Side-chain replacements in a minibinder against a Heterosigma akashiwo repeat protein

A helical surface that mixes small and bulky nonpolar side chains with charged ones poses a problem of fit: a binder must cover uneven hydrophobic ground while leaving the charges either paired or in water. The target here is the pentacotripeptide-repeat region of a PRORP domain-containing protein from Heterosigma akashiwo, and the binder is a 64-residue minibinder. All structures and outcomes are computed, and none is confirmed by experiment.

Target sequence: MLSAGLQPNVHIFNTILDGCAAVGDTALMEEWCDRMQEAGVAADVVTYGTLLKGQARQGNTAQFELLYEQMVSAGFQPNAPIFNTILNGCAAAGGVTGCRKPAWQLMLSHMASC

Starting binder sequence: SELERAQKEANKRLRQHQKAAREFKREEESGGPDLEYYLENALRTLRRLIRAAERLLKAEKAAQ

Backbone model:
Amino acid sequence: MLSAGLQPNVHIFNTILDGCAAVGDTALMEEWCDRMQEAGVAADVVTYGTLLKGQARQGNTAQFELLYEQMVSAGFQPNAPIFNTILNGCAAAGGVTGCRKPAWQLMLSHMASC
Amino acid sequence: SELERAQKEANKRLRQHQKAAREFKREEESGGPDLEYYLENALRTLRRLIRAAERLLKAEKAAQ
């Protein structure tokens, strides 16, 4: 709490990203991701979950594998909210069989590890 | 200081938007009749938060 500048900044960025995702403005969402990176504020697991949620609301399941790979490359382990977001996005795209095979296979392998 | 004022404003706008976002989500989930009103309010508070965040980032850079 007392490292005052960094924690509020992450929360502010994540809240803006969540607002963009909720209204379906993925272009603005991507802009604020860029600003977050330029400001030196590290994305966290909440950031990636928010990005996945925004893409899922717009039916952009093609981005799930990229975002998932970026999250893992940054050293974060997917959690239940992340898997639920992917499943809900796949359901909107035509059920589990409608998802790209690599994306749902990655999800199943992580759920088996948990 | 200008950095302190910008941080305080951003925190205020953050809380206001979080409230508006919860209200919009509640109306959306319940299928209530006022969805457009709550969406417009959530958009308004989001824009205010974005502007406050921009001012905060500028103030942080100027303080370096």

In the starting design, which is the first baseline, binder helix 1 sets Leu14 against target Ile12 and Thr15, while its Gln18 hydrogen-bonds to target His11. Helix 2 lays Leu43, Leu46, Leu49, Ile50, Ala53 and Leu57 along a target strip running from Val23 to Phe13 and Trp32, and its Glu54 pairs with target Arg35.

Following E28R and L39K, the binder is predicted to bind more tightly. Neither position 28 in helix 1 nor position 39 in helix 2 touches the target consistently before or after, so the contacts do not explain the gain. Both replacements make the binder more positive, but their effects cannot be separated. Both enter the baseline.

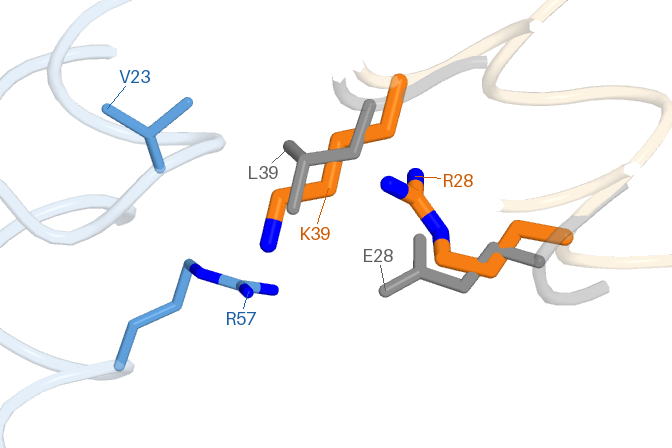
E28R and L39K with target Val23 and Arg57, showing old side chains in gray, new ones in orange and target residues in blue. Dashes in these pictures mark polar contacts in a single prediction; the text follows the consensus of the predictions, so the two can differ.

Were the binder to take on L14F and L56A, the expected result would be a large loss of binding. Baseline Leu14 rests against target His11, Ile12 and Thr15, whereas Leu56 in helix 2 only grazes target Asn9 and Ile12. The variant cannot be placed reliably on the target. Crowding by the larger ring is plausible, although this design does not isolate it.

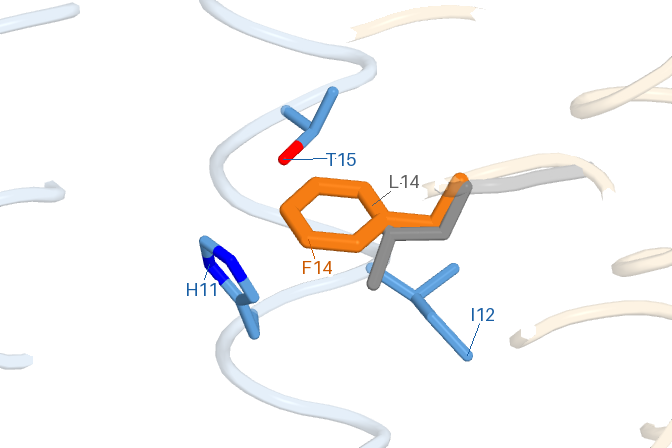
L14F, with the variant laid onto the earlier design's pose, beside target His11, Ile12 and Thr15.

The design with Q7L and I50Y is modelled as far looser than the baseline. Binder Gln7 in helix 1 brushes the edge of the site, while Ile50 lies against target Ile16 and Trp32. No dependable bound structure emerges. Tyrosine may be too large and polar for that hydrophobic spot, but either replacement could be responsible.

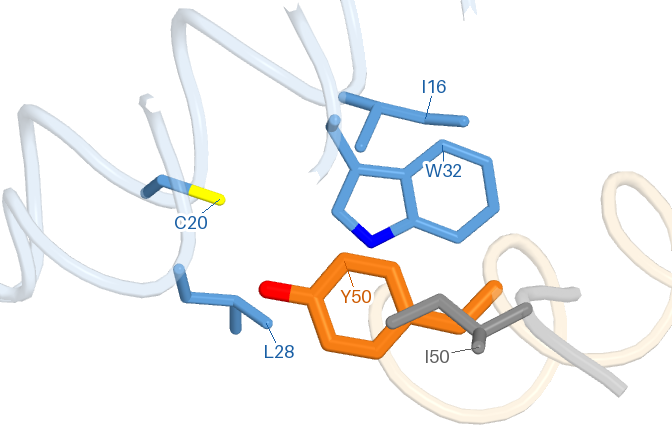
I50Y with target Ile16, Cys20, Leu28 and Trp32.

With A21S, predicted binding becomes much tighter. Binder Ala21 in helix 1 has no lasting target contact, and serine only just reaches target Asp18. The larger changes occur nearby: binder Phe24 settles onto target Ala22, binder Lys25 forms a salt bridge with target Asp18, and binder Arg28 hydrogen-bonds to the Ala22 backbone. A small hydroxyl near the carboxylate may help this stretch of helix seat itself. Ser21 joins the baseline.

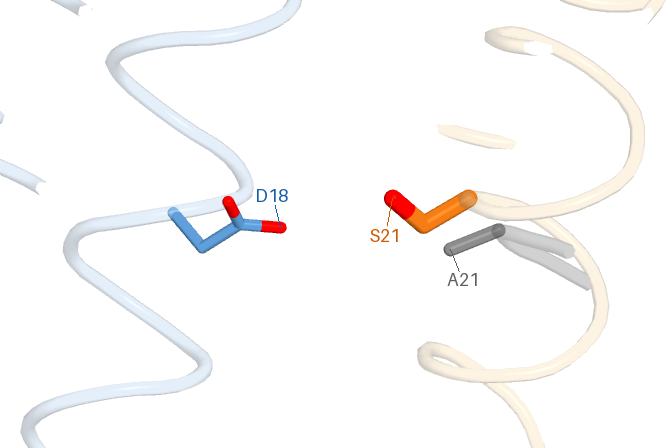
A21S with target Asp18.

Introducing R28W would bring a large loss of computed affinity. Binder Arg28 bonds to the backbone of target Ala22 and lies against target Arg57 despite their like charges. Tryptophan holds no steady contact, and binder Phe24, Lys25 and Lys39 lose target Ala22, Asp18 and Val23, respectively. Arginine's long, flexible hydrogen-bond donor appears to secure this end of the interface.

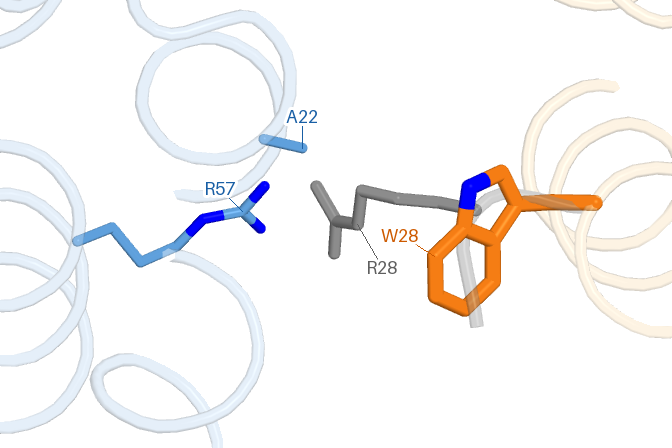
R28W with target Ala22 and Arg57.

For N11F with R28Y, the prediction is a far looser complex. Binder Asn11 in helix 1 has no regular partner, but removing Arg28 again sacrifices its bond to target Ala22. The variant's placement is uncertain. The result fits a preference for arginine, though Phe11 may also contribute.

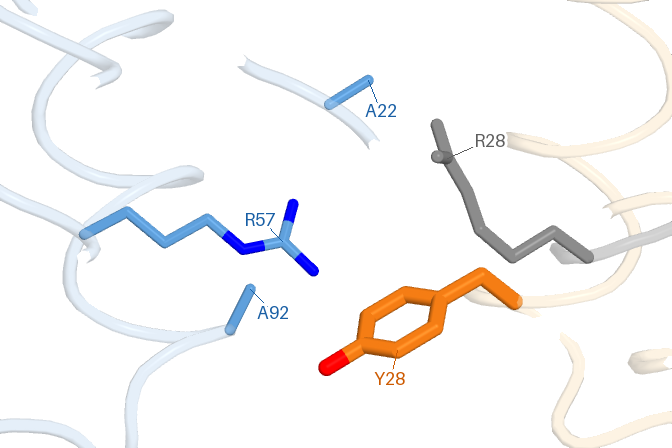
R28Y with target Ala22, Arg57 and Ala92.

Following L43H, the binder is expected to hold the target much less tightly. Leu43 in binder helix 2 covers target Val23, and the histidine variant finds no well-defined position. A polar imidazole is probably a poor partner for valine's methyl groups.

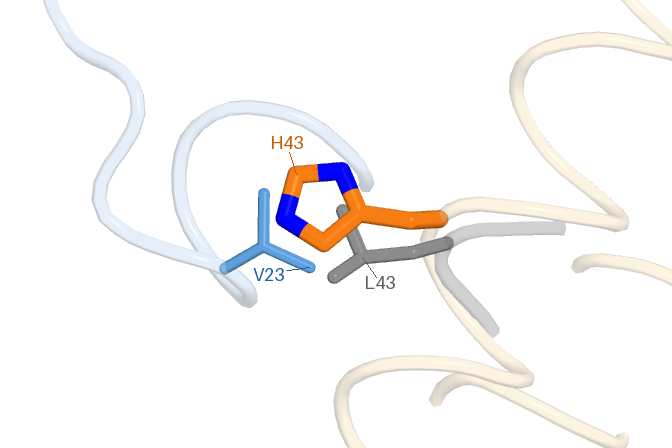
L43H with target Val23.

Were the binder to adopt L57V, modelled binding would fall sharply. Near the end of helix 2, valine keeps leucine's contact with target Phe13 and adds target Ala39. Elsewhere, binder Leu14, Arg28 and Leu49 lose their packing against target His11, Arg57 and Thr15, respectively. The shorter, beta-branched side chain may shift how the whole binder sits.

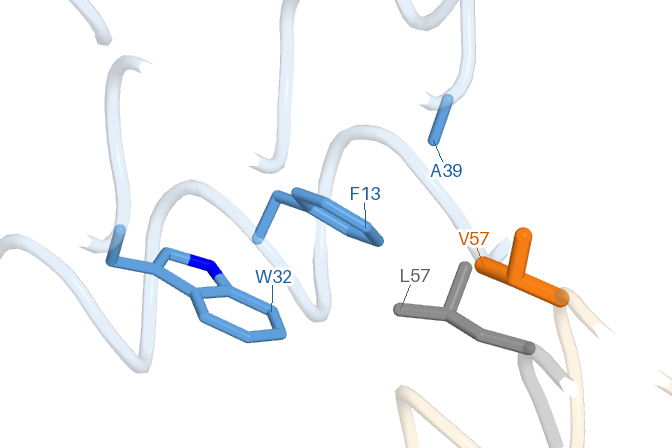
L57V with target Phe13, Trp32 and Ala39.

The L43W design is computed to be far looser than the baseline. Tryptophan still meets target Val23, but binder Lys39 no longer does. Taken with the histidine result, this suggests that position 43 favors leucine's aliphatic shape over a ring, whether polar or largely nonpolar.

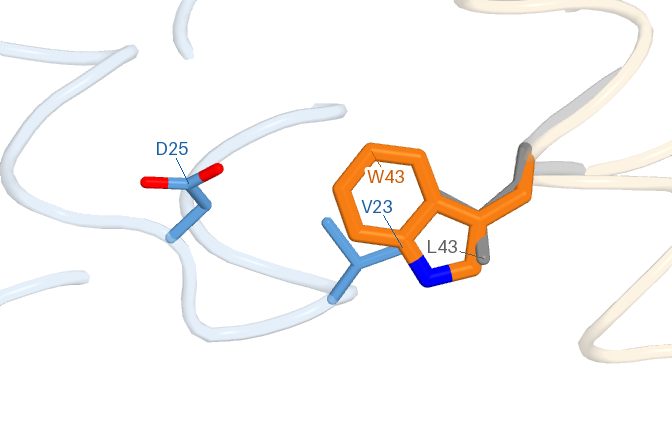
L43W with target Val23 and Asp25.

After L49V, the predicted grip on the target is much weaker. Leu49 in binder helix 2 spans target Thr15 and Ile16, whereas valine reaches only Ile16. Lost reach is the likely cause, perhaps compounded by valine's lower tendency to form helices.

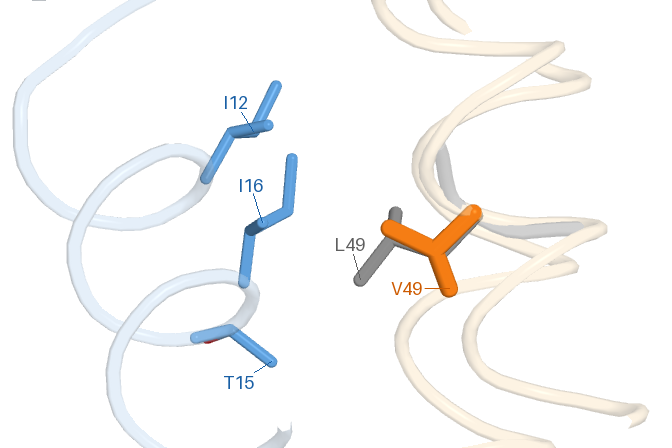
L49V with target Ile12, Thr15 and Ile16.

Taking on L14H would cause a large drop in expected binding. Binder Leu14 fits against target His11, Ile12 and Thr15, and with histidine no reliable complex is obtained. The flat, polar ring presumably cannot reproduce leucine's hydrophobic fit.

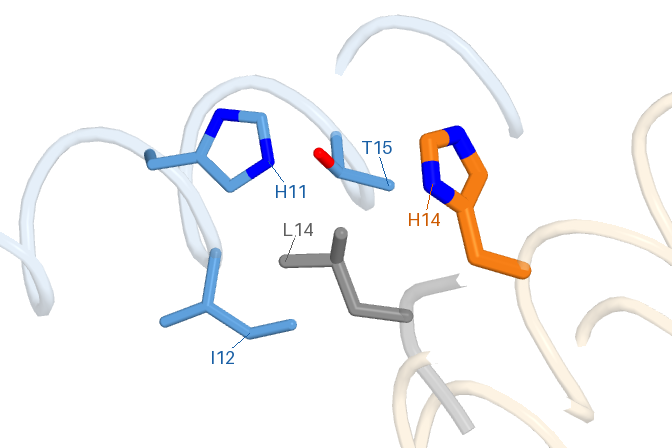
L14H with target His11, Ile12 and Thr15.

E54F gives a design modelled as much looser than the baseline. Glu54 in binder helix 2 lies along target Trp32 and forms a salt bridge with target Arg35. Phenylalanine could in principle pack against tryptophan but cannot pair with the charge, which may be why the variant has no convincing bound arrangement.

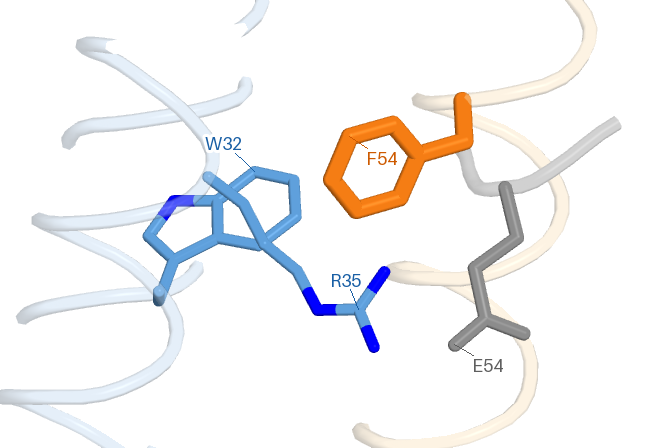
E54F with target Trp32 and Arg35.

Following A42H, the binder is predicted to bind more tightly. Ala42 in binder helix 2 makes no sustained contact, while histidine lies over target Gly19 and hydrogen-bonds to its backbone. Glycine leaves its main chain accessible, and the longer polar side chain seems to exploit that opening. Binder Arg28 stops packing against target Arg57. His42 is carried into the baseline.

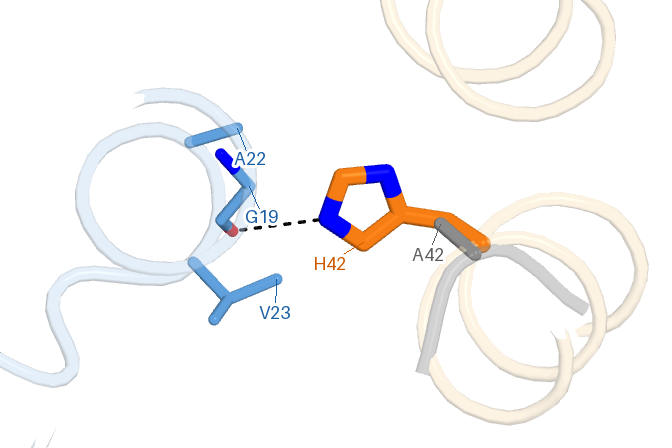
A42H with target Gly19, Ala22 and Val23.

Were H17A and R28D introduced together, the result would be a loss of computed binding. In helix 1, binder His17 lightly touches target Thr15 and Gly19, and alanine brushes only Thr15. Binder Asp28 loses arginine's bond to target Ala22. Binder Phe24 also leaves target Ala22 and Val23, and binder His42 loses its backbone bond. Any benefit from a negative charge near target Arg57 is apparently outweighed, although the two replacements are not separated.

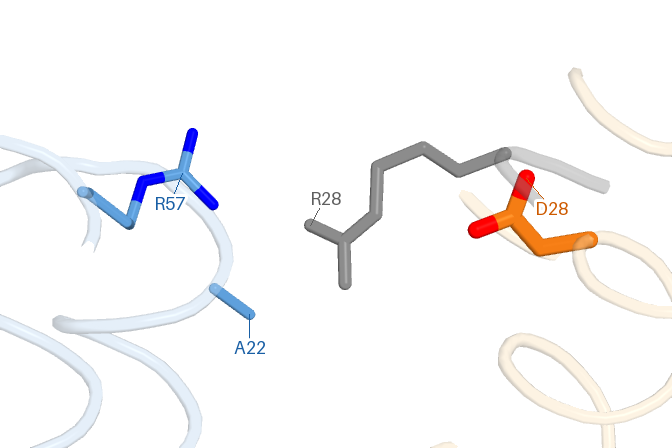
R28D with target Ala22 and Arg57.

For L46S, the prediction is far looser binding than the baseline. Leu46 in binder helix 2 covers target Ile16 and Gly19 in the middle of the site, and the serine variant cannot be positioned with confidence. A small polar residue probably leaves a gap in the hydrophobic center.

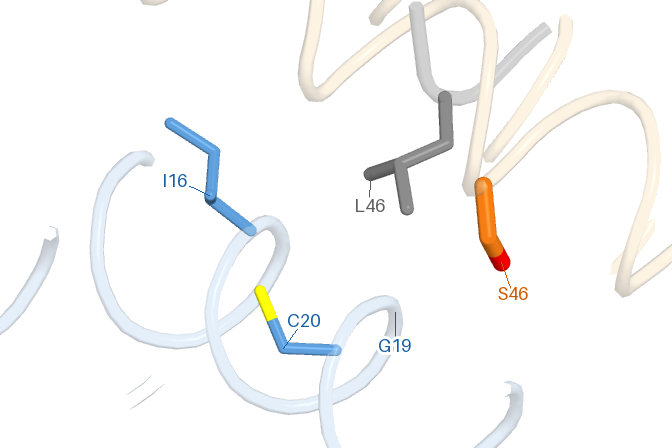
L46S with target Ile16, Gly19 and Cys20.

With N11M, the binder is expected to bind about as tightly as the baseline. Binder Asn11 skims target Ile12, and methionine packs against it, but binder Leu57 loses target Trp32. The two changes may offset each other, and the baseline keeps asparagine.

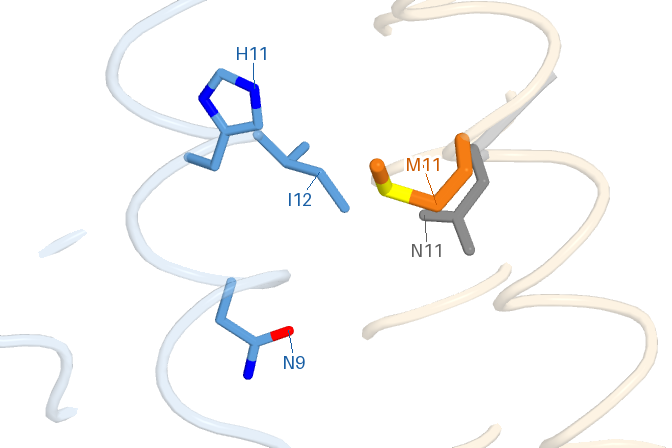
N11M with target Asn9, His11 and Ile12.

Were the binder to take on L14F alone, predicted binding would fall steeply. Phenylalanine keeps leucine's contacts with target Ile12 and Thr15 and adds His11, while binder His17 gains target Thr15. Farther along helix 1, however, Phe24 loses target Ala22 and Val23. The ring may tilt the helix, so that more local contact yields a poorer overall fit.

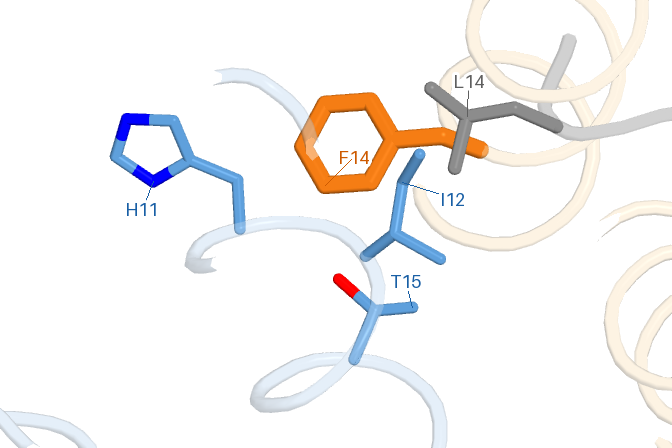
L14F with target His11, Ile12 and Thr15.

The best design overall carries A21S, E28R, L39K and A42H. Its interface is modelled with confidence, and its predicted binding is far better than that of the start.

Final binder sequence: SELERAQKEANKRLRQHQKASREFKRERESGGPDLEYYKENHLRTLRRLIRAAERLLKAEKAAQ

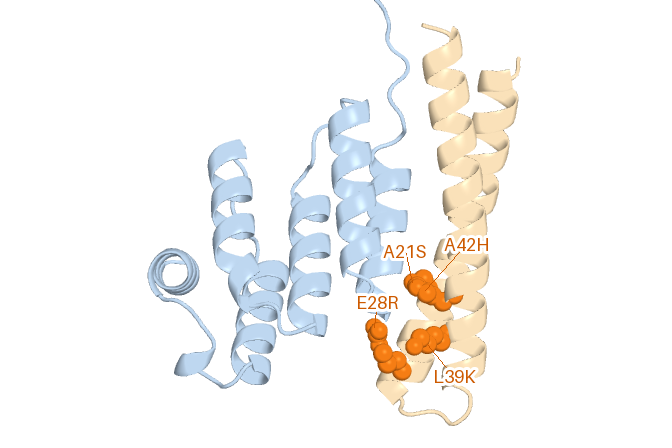
The final complex, with the target in pale blue, the binder in pale orange and side chains that differ from the start as orange spheres.

The predictions favor a closely fitted aliphatic core: binder Leu14 on target Ile12 and Thr15, Leu43 on Val23, Leu46 on Ile16 and Gly19, Leu49 on Thr15 and Ile16, and Leu57 on Phe13 and Trp32. Binder Ile50 and Ala53 also cover target Trp32, though neither is tested alone. Around this core they favor polar binder residues, with Glu54 and Lys25 pairing with target Arg35 and Asp18, a small Ser21 near Asp18, and Arg28 and His42 bonding to the target backbone at Ala22 and Gly19. They disfavor rings at binder positions 14, 28, 43 and 54, and shorter side chains at 46, 49 and 57. A new local contact is a poor guide on its own, especially if it comes with the loss of binder Phe24 from target Ala22 and Val23.